User: The target is a carboxypeptidase regulatory-like domain-containing protein from Burkholderiales.

Target sequence: MAPNRRGIRGLAGAMLAAGLLLGSAAQAQSESALPTVQKSGAVEYLSGGIGLDESTAIKSASRHWPLSLVFSVQAAGKAEFASDVKLEIRDAKGAVVLETTASGPFLLAKLAPGSYSLRASLAGKTLDRKVQVKAGSSARVELVWPAGTNQGQS

Starting minibinder: MRYLLILKDRILYVTLENGFLRVRDENGEIIYALYTNKDELGEKYKKAVYEVAKEYYGDENAKLVRVE

Folding the sequences together gives this model.
């Protein structure tokens, strides 16, 4: 029996959805399951969370990262996590500071304090958000595409 | 696309429809769901499906079989 039969229920939002979640076992292994940190220009970031261990590790680490993003698509009944979101982040001057395709539904980015514009694209539909990154804190942003987002892609 | 994920003691049902990857247990309950933005089940997503068997049921020898 998966350890998660107890709390995996909330997977949609959590991992558990994807999911799943719950593992107090995760606390012992979150560091070892974290995706590799990458760079886009000077910005360090990571993305992943298709599997349970990785998603749990990302969630545990997220409180220590200036920016934490979660990507979902609204499906029948509830939102489901989404991967392969194309992400662009611009600073207050309009310069692109991060451009990548997220390899899973979660992305963490180490941005300097300041104001940023997020542009995220999935299946030809774009969501825009503004976010403020403050020293010593973590900004969490959830991006949810409306139902039917995937119809034009087929 | 439809697949069976065959574990030692059970079968899970895997579908990829309109970009939505879903794994269901034998009661029909969705136990894993991810929008992939793909119409084919690529290797990283097959790996994620195998990980469902490992993480939920402890089965590291599950087999994924396409059924059409």
């Amino acid at each position: 029996m998966a350890p998660n039969r107890r709390g995996i229920r909330g997977l949609a939002g959590a991992m558990l959805a994807a999911g799943l979640l719950l593992g107090s076992a995760a606390q012992a292994q979150s560091e070892s399951a974290l995706p590799t940190v990458q760079k886009s220009g000077a910005v360090e970031y990571l993305s992943g969370g298709i599997g349970l261990d990785e998603s749990t590790a990302i969630k545990s680490a997220s409180r220590h990262w200036p920016l934490s993003l979660v990507f979902s698509v609204q499906a029948a009944g509830k939102a489901e996590f989404a991967s392969d979101v194309k992400l662009e982040i611009r600073d207050a001057k309009g310069a692109v500071v991060l451009e990548t395709t997220a390899s899973g539904p979660f992305l963490l980015a180490k941005l300097a304090p300041g104001s940023y514009s997020l542009r995220a694209s999935l299946a030809g539909k774009t969501l825009d958000r503004k976010v403020q990154v403050k020293a010593g804190s973590s900004a969490r942003v959830e991006l949810v595409w409306p139902a039917g987002t995937n119809q034009g892609q087929s | 696309m439809r697949y069976l994920l065959i574990l030692k003691d059970r079968i899970l049902y895997v579908t990829l429809e309109n970009g939505f990857l879903r794994v269901r247990d034998e009661n029909g309950e969705i136990i894993y769901a991810l929008y992939t933005n793909k119409d084919e089940l690529g290797e990283k997503y097959k790996k994620a499906v195998y990980e469902v068997a490992k993480e939920y049921y402890g089965d590291e020898n599950a087999k994924l079989v396409r059924v059409e």

All structures and outcomes here come from computational prediction, with nothing measured in a lab.

Does F20M/Y35L leave the binder's affinity intact?

Expert: The binder's Phe20, on strand 3, rests against target Val73, Ala75 and Glu80. Its Tyr35, on strand 4, contacts target Val73, Ala82, Leu122 and Asn150 and pairs backbones with Phe81 and Ser83. With both replaced, predicted affinity drops, so the starting design remains the reference. No reliable pose emerges, but the lost rings may help cover this partly nonpolar surface.

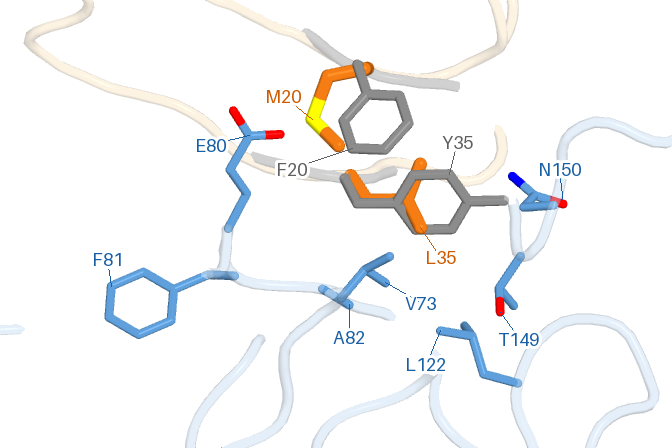
Y35L and F20M, with old side chains gray, new ones orange, and target residues including Val73, Glu80 and Ala82 blue. Here and below, any dashes link polar atoms that lie close in one sampled model; the text goes by what most predictions agree on, which may be fewer bonds.

User: In the binder's loops, Asn18 makes a backbone hydrogen bond to target Asn150, and Asn37 touches target Leu122. Is N18G/N37D tighter, looser or the same?

Expert: About the same, as modelled, and the reference stays. Gly18 and Asp37 only graze target Asn150 and Asp84, respectively. The pose shifts and binder Glu51 settles against target Gly51 and Asp53, perhaps offsetting the losses.

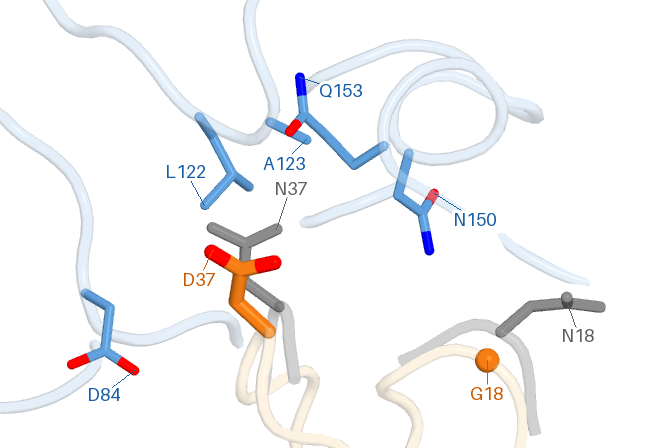
N37D and N18G with target Asp84, Leu122 and Asn150.

User: On the binder's helix, Glu51 brushes target Gly51, and Tyr56 brushes target Gly19 and Leu20. What would you expect from E51P/Y56A?

Expert: Expect weaker binding. The binder moves, and neither new residue holds a steady contact. Proline lacks a backbone amide hydrogen, so it may distort the helix.

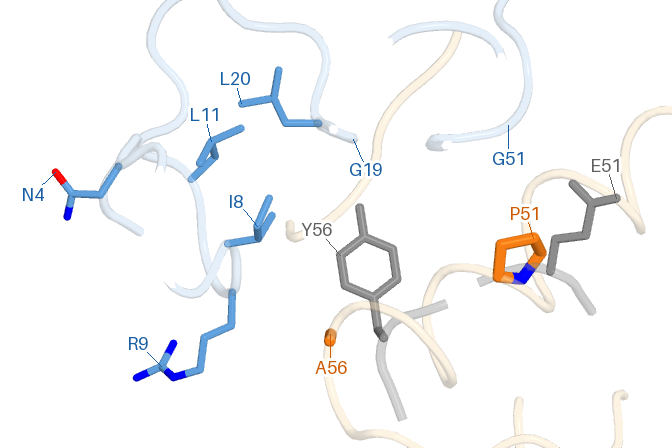
Y56A and E51P with target Gly19, Leu20 and Gly51.

User: Binder Ala33, on strand 4, lies against target Glu80. Does affinity survive A33V/E51D, which also shortens the lightly engaged Glu51?

Expert: No, predicted affinity falls sharply, leaving no dependable pose. Branched valine might crowd the strand contact, and aspartate suits helices less well than glutamate, but the effects cannot be separated.

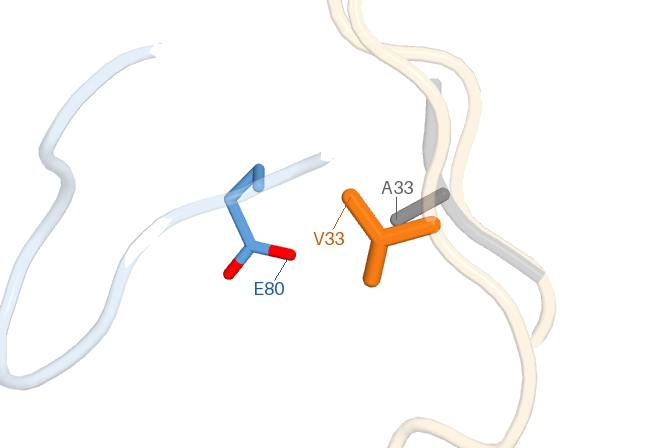
A33V beside target Glu80.

User: What is the verdict on F20R/A33P? Both original binder residues touch target Glu80.

Expert: Looser, by prediction, with no trustworthy placement. Arginine could complement that acid, but proline removes a backbone hydrogen-bond donor and may bend strand 4, which pairs with the target.

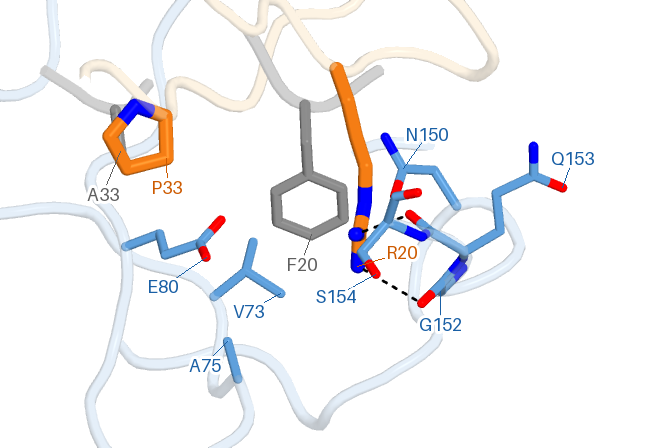
F20R and A33P with target Val73, Ala75 and Glu80.

User: Binder Tyr35 covers target Val73 and Ala82, while Glu55, on the helix, touches target Leu52 near the like-charged Asp53. What should I expect from Y35E/E55A?

Expert: Expect much weaker binding. The pose is too uncertain to read. Putting a charge on a nonpolar patch plausibly costs more than removing the repulsion at position 55 could return.

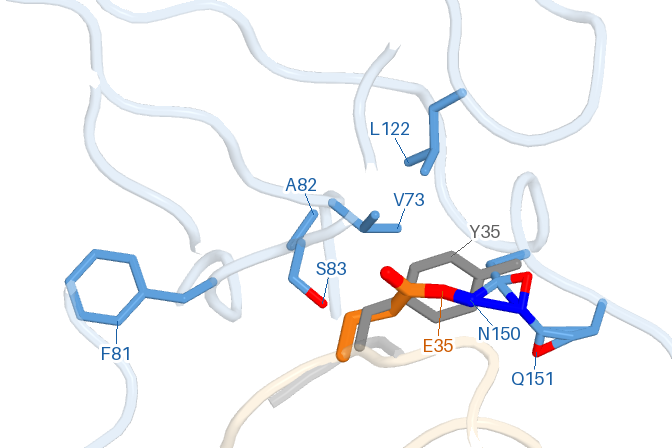
Y35E with target Val73, Phe81, Ala82 and Ser83.

User: Binder Arg22, on strand 3, forms a salt bridge with target Glu80, and the binder's loop residue Lys38 just reaches target Asp84. Does R22K/K38Y preserve affinity?

Expert: No, computed affinity drops, and the complex has no well-defined arrangement. Lysine may not reproduce arginine's reach and forked hydrogen bonding, while tyrosine removes a positive charge near an acid.

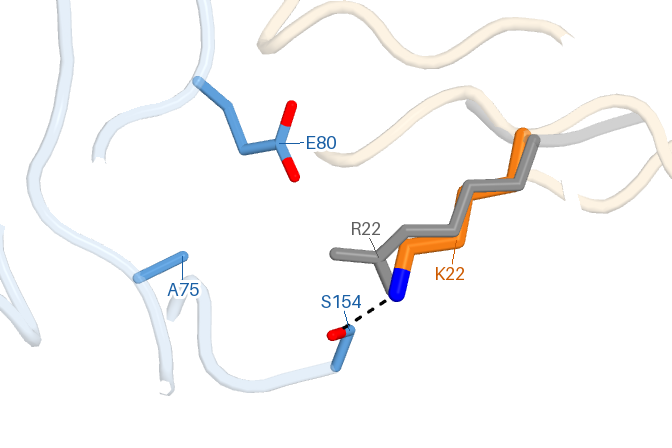
R22K with target Ala75, Glu80 and Ser154.

User: Binder Ile31, on strand 4, skims target Leu20. On the helix, Lys44 contacts target Ile50 and forms a salt bridge with Asp84. Tighter, looser or the same for I31G/K44R?

Expert: Tighter in the prediction, and this variant becomes the reference. Gly31 has no steady contact. Arg44 keeps target Ile50, pairs with Glu54, and both packs against Ser103 and hydrogen-bonds to its backbone. Target Asp84 now bonds to binder Thr36 and Asn37, although binder Phe20 leaves target Val73. The richer polar network is the likely reason, but neither edit is tested alone.

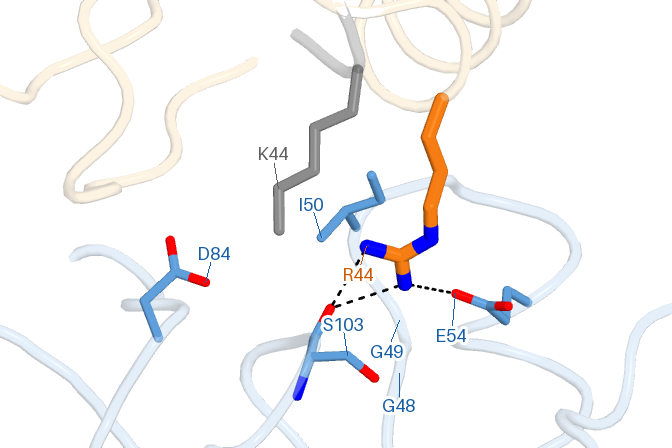
K44R with target Ile50, Glu54, Asp84 and Ser103.

User: Binder Phe20 now touches target Ala75 and Glu80, and binder Glu55 still sits by target Leu52 and Asp53. What would F20R/E55Y do?

Expert: Expect much stronger binding, and both edits enter the reference. In a shifted pose, Tyr55 lies against target Leu52 and Asp53 and hydrogen-bonds to the latter, while Arg20 only grazes target Glu80 and Gln151. Binder Tyr32 switches its hydrogen bond from the backbone of target Ile50 to that of Gly51. Trading repulsion for a hydrogen bond probably helps, though Arg20 may contribute. This also casts suspicion on the proline in F20R/A33P.

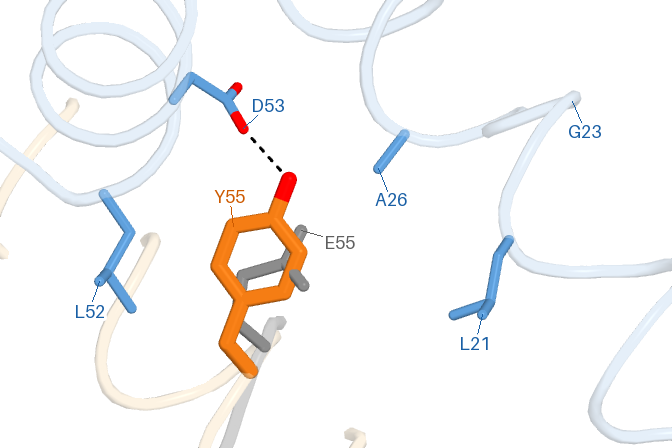
E55Y with target Leu52 and Asp53.

User: Binder Arg44 engages target Ile50, Glu54 and Ser103, and binder Glu51 now bonds to the backbone of target Leu52 and Asp53. Does R44E/E51D leave affinity intact?

Expert: No, modelled affinity drops steeply. Glu44 retains target Ile50 but loses Ser103 and faces Glu54 with a like charge. Asp51 keeps the backbone bonds, though binder Tyr55 loses its bond to target Asp53. The charge reversal looks the likelier cause.

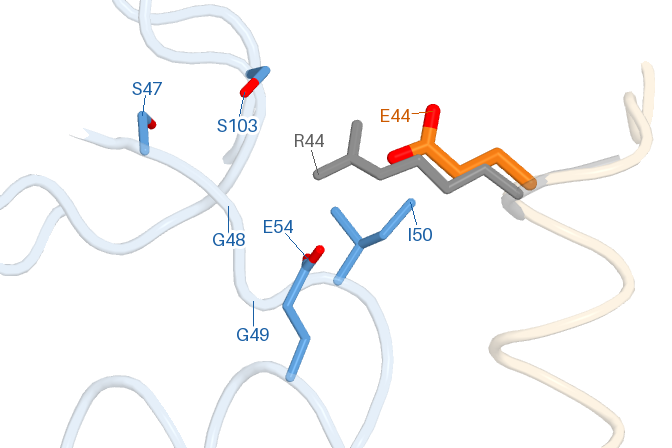
R44E with target Ile50, Glu54 and Ser103.

User: Binder Tyr35 contacts target Val73, Glu80, Ala82 and Asn150, and binder Glu51 has those backbone bonds. Your verdict on Y35F/E51V?

Expert: Far looser, as predicted, with no reliable pose. Phenylalanine keeps the ring and sheds only a hydroxyl, whereas valine's side chain cannot hydrogen-bond at all. That points tentatively to position 51, without clearing the other edit.

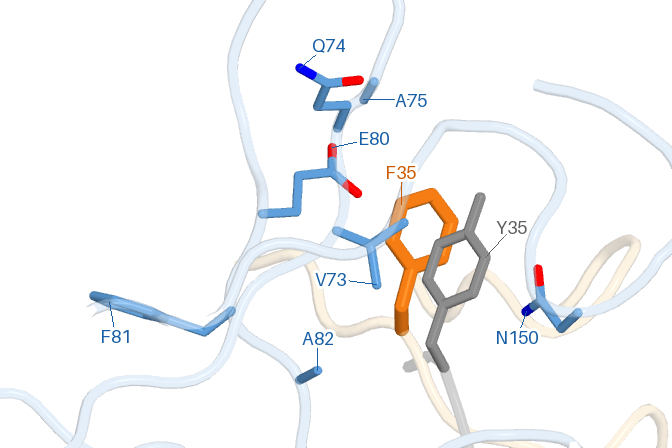
Y35F with target Val73, Glu80, Ala82 and Asn150.

User: In the reference, binder Lys38 forms a salt bridge with target Asp84, and Lys47, on the helix, forms one with target Asp53. What would you expect of K38P/K47T?

Expert: Expect a large loss of binding. The binder's placement becomes uncertain, but neither replacement can form a salt bridge, and proline may also constrain the loop unfavorably.

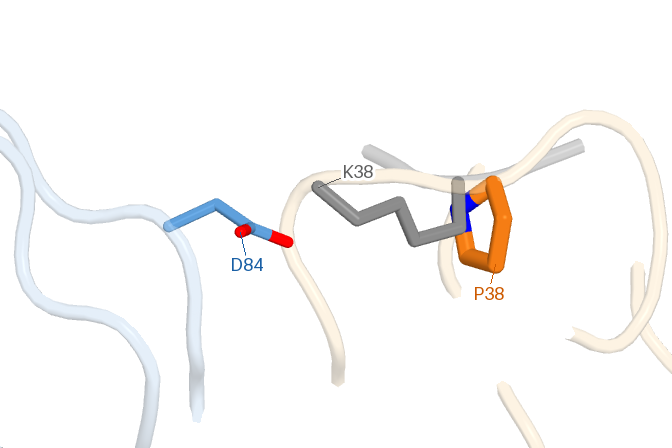
K38P near target Asp84, with the variant laid onto the reference pose.

User: Binder Arg20 lightly touches target Glu80 and Gln151, while Arg44 holds target Glu54 and Ser103. Is affinity maintained with R20Y/R44K?

Expert: No, it is predicted to fall greatly. The pose shifts, and Tyr20 hydrogen-bonds to target Glu80 and contacts Asn150 and Gln151, but Lys44 keeps only target Ile50. Positive charge alone seems unable to replace arginine's network at 44, though losing the charge at 20 could also matter.

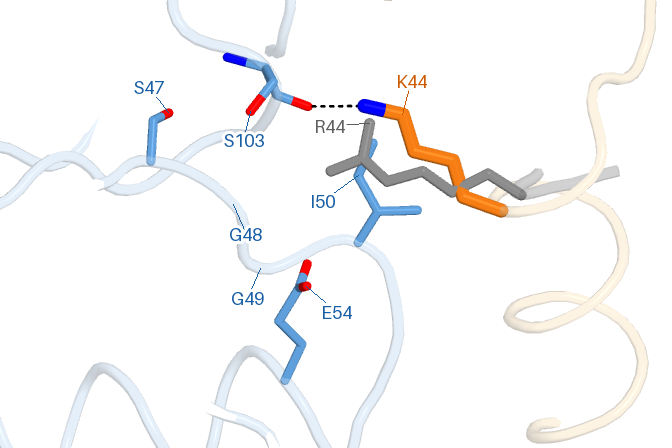
R44K with target Ile50, Glu54 and Ser103.

User: Binder Tyr32, on strand 4, bonds to the backbone of target Gly51, and Lys38 pairs with target Asp84. Is Y32L/K38M tighter, looser or the same?

Expert: Much looser, as computed. The binder shifts, Leu32 has no lasting contact, and Met38 scarcely reaches target Asp84. Both sites appear to need polar groups that these hydrophobic side chains lack.

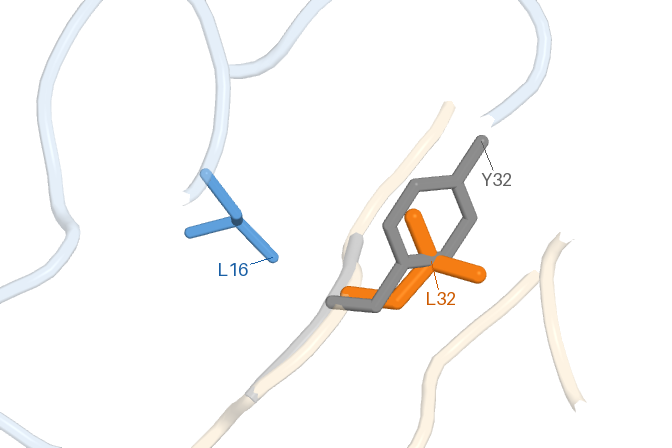
Y32L with target Leu16, the reference binder laid onto the variant's pose.

User: Binder Tyr32 and Glu51 together bond to the target backbone from Gly51 to Asp53. What should Y32H/E51N bring?

Expert: Expect far weaker binding. There is no convincing pose to inspect. Both replacements can hydrogen-bond, but they are shorter and may not reach that stretch of backbone.

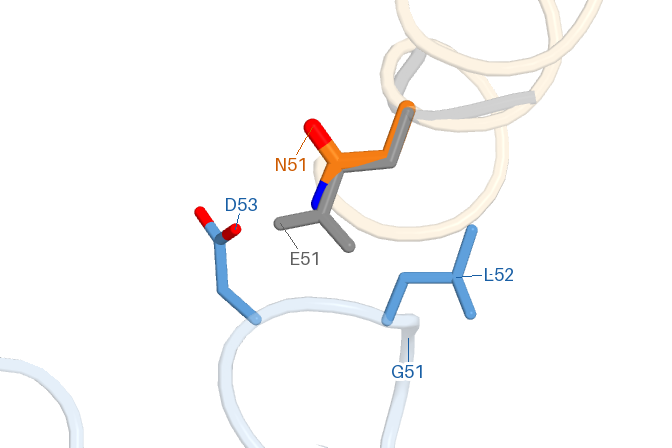
E51N with target Gly51, Leu52 and Asp53, the variant laid onto the reference pose.

User: Binder Tyr45, on the helix, leans on target Ile50, and Lys38 has its bridge to target Asp84. Does affinity hold with K38E/Y45R?

Expert: No, predicted affinity drops heavily. Arg45 keeps target Ile50, bonds to Ser83 and bridges to Asp84, which binder Glu38 hardly touches. However, the pose moves and binder Arg44 loses target Ser103. The new salt bridge apparently cannot repay the disruption around it.

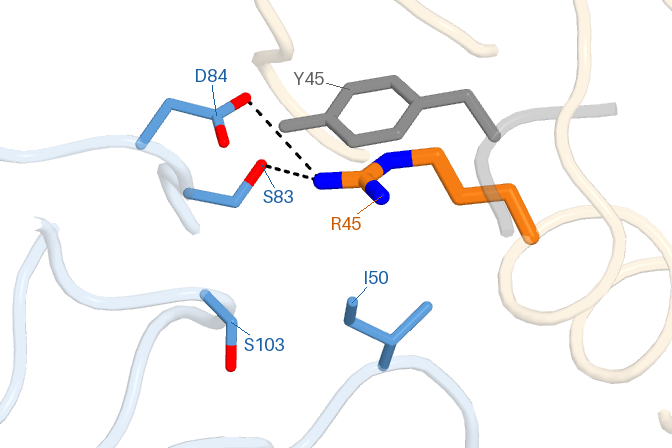
Y45R with target Ile50, Ser83, Asp84 and Ser103.

User: Binder Arg44 and Ala48, one helical turn apart, both touch target Ile50. What is your call on R44K/A48D?

Expert: Far looser in the prediction, with no settled pose. Aspartate would press a charge against a hydrophobic side chain, and lysine may again forfeit arginine's bonds. Either could be responsible.

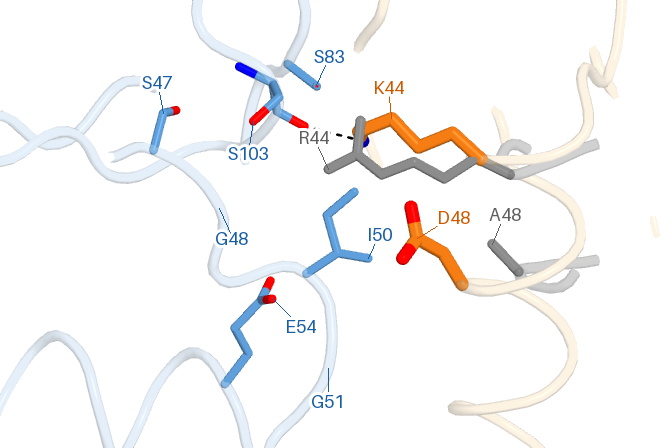
R44K and A48D with target Ile50, Glu54 and Ser103.

User: Neither Gly31 on the binder's strand 4 nor Tyr56 on its helix steadily contacts the target. What would you expect from G31V/Y56E?

Expert: Expect stronger binding, which makes this the reference. Neither new residue has a steady contact either. Binder Tyr45 regains a hydrogen bond to target Ser83, and binder Tyr32 moves its bond back to target Ile50. The contacts do not clearly explain the gain, though valine may stabilize the strand better than glycine.

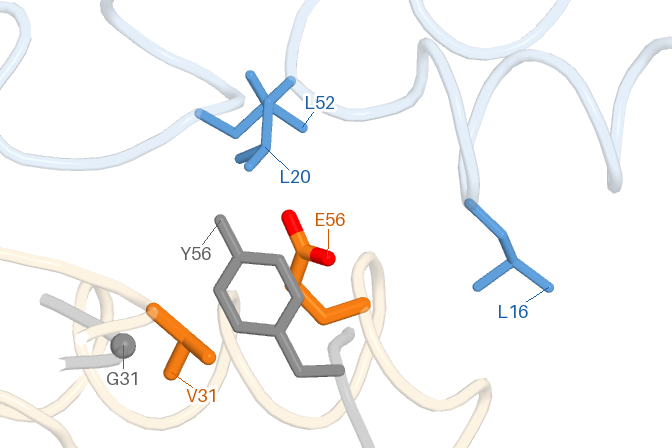
Y56E and G31V with target Leu16, Leu20 and Leu52.

User: Binder Asn18 now has no stable partner, while Arg44 still engages target Ile50, Glu54 and Ser103. Does N18Y/R44E leave affinity intact?

Expert: No, modelled affinity drops. Tyr18 picks up target Gln153, but Glu44 loses target Ser103 and sits near the like-charged Glu54. The pose shifts, and binder Lys47 loses its bridge to target Asp53. As with R44E/E51D, repulsion is a plausible cause.

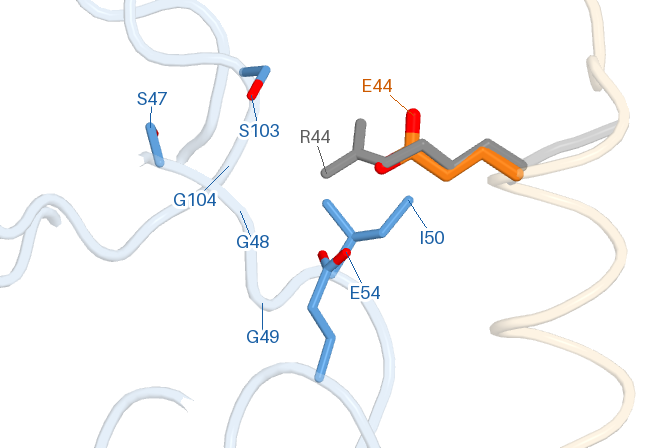
R44E with target Ile50, Glu54, Ser103 and Gly104.

User: Which design comes out best overall?

Expert: The one carrying I31G/K44R, F20R/E55Y and G31V/Y56E forward, for a net change of F20R/I31V/K44R/E55Y/Y56E. It is predicted to bind far better than the start, with a confidently modelled interface.

Final sequence: MRYLLILKDRILYVTLENGRLRVRDENGEIVYALYTNKDELGERYKKAVYEVAKYEYGDENAKLVRVE

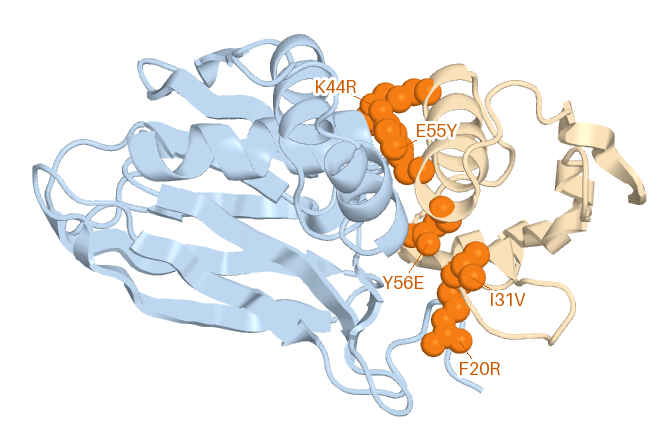
The whole final complex, with the target pale blue, the binder pale orange, and side chains that differ from the start as orange spheres.

User: What does this target want from a binder?

Expert: The predictions favor a paired strand and a hydrophobic center, ringed by partners for the target's acids. Binder Tyr35 pairs backbones with target Phe81 and Ser83 and lays its ring against Val73 and Ala82. Target Ile50 is surrounded by binder Tyr32, Leu34, Arg44, Tyr45 and the small Ala48, with Leu34 also reaching target Phe81 and Pro105.

Around that center, they favor positive side chains: binder Arg20 and Arg22 both bridge to target Glu80 in the final model, Lys38 to target Asp84, Lys47 to target Asp53, and Arg44 to target Glu54. Arginine seems preferable at 44 because it also bonds to the backbone of target Ser103. Long hydrogen-bonding side chains suit the target stretch from Ile50 to Asp53, served by binder Tyr32, Glu51 and Tyr55. Glu51 shows that an acid can be tolerated near target Asp53 when it has backbone partners.

The predictions argue against acids at binder positions 35, 38, 44 and 48, prolines at 33, 38 and 51, and shorter side chains at 32 and 51. Because every variant pairs two edits, each single-position preference remains an inference.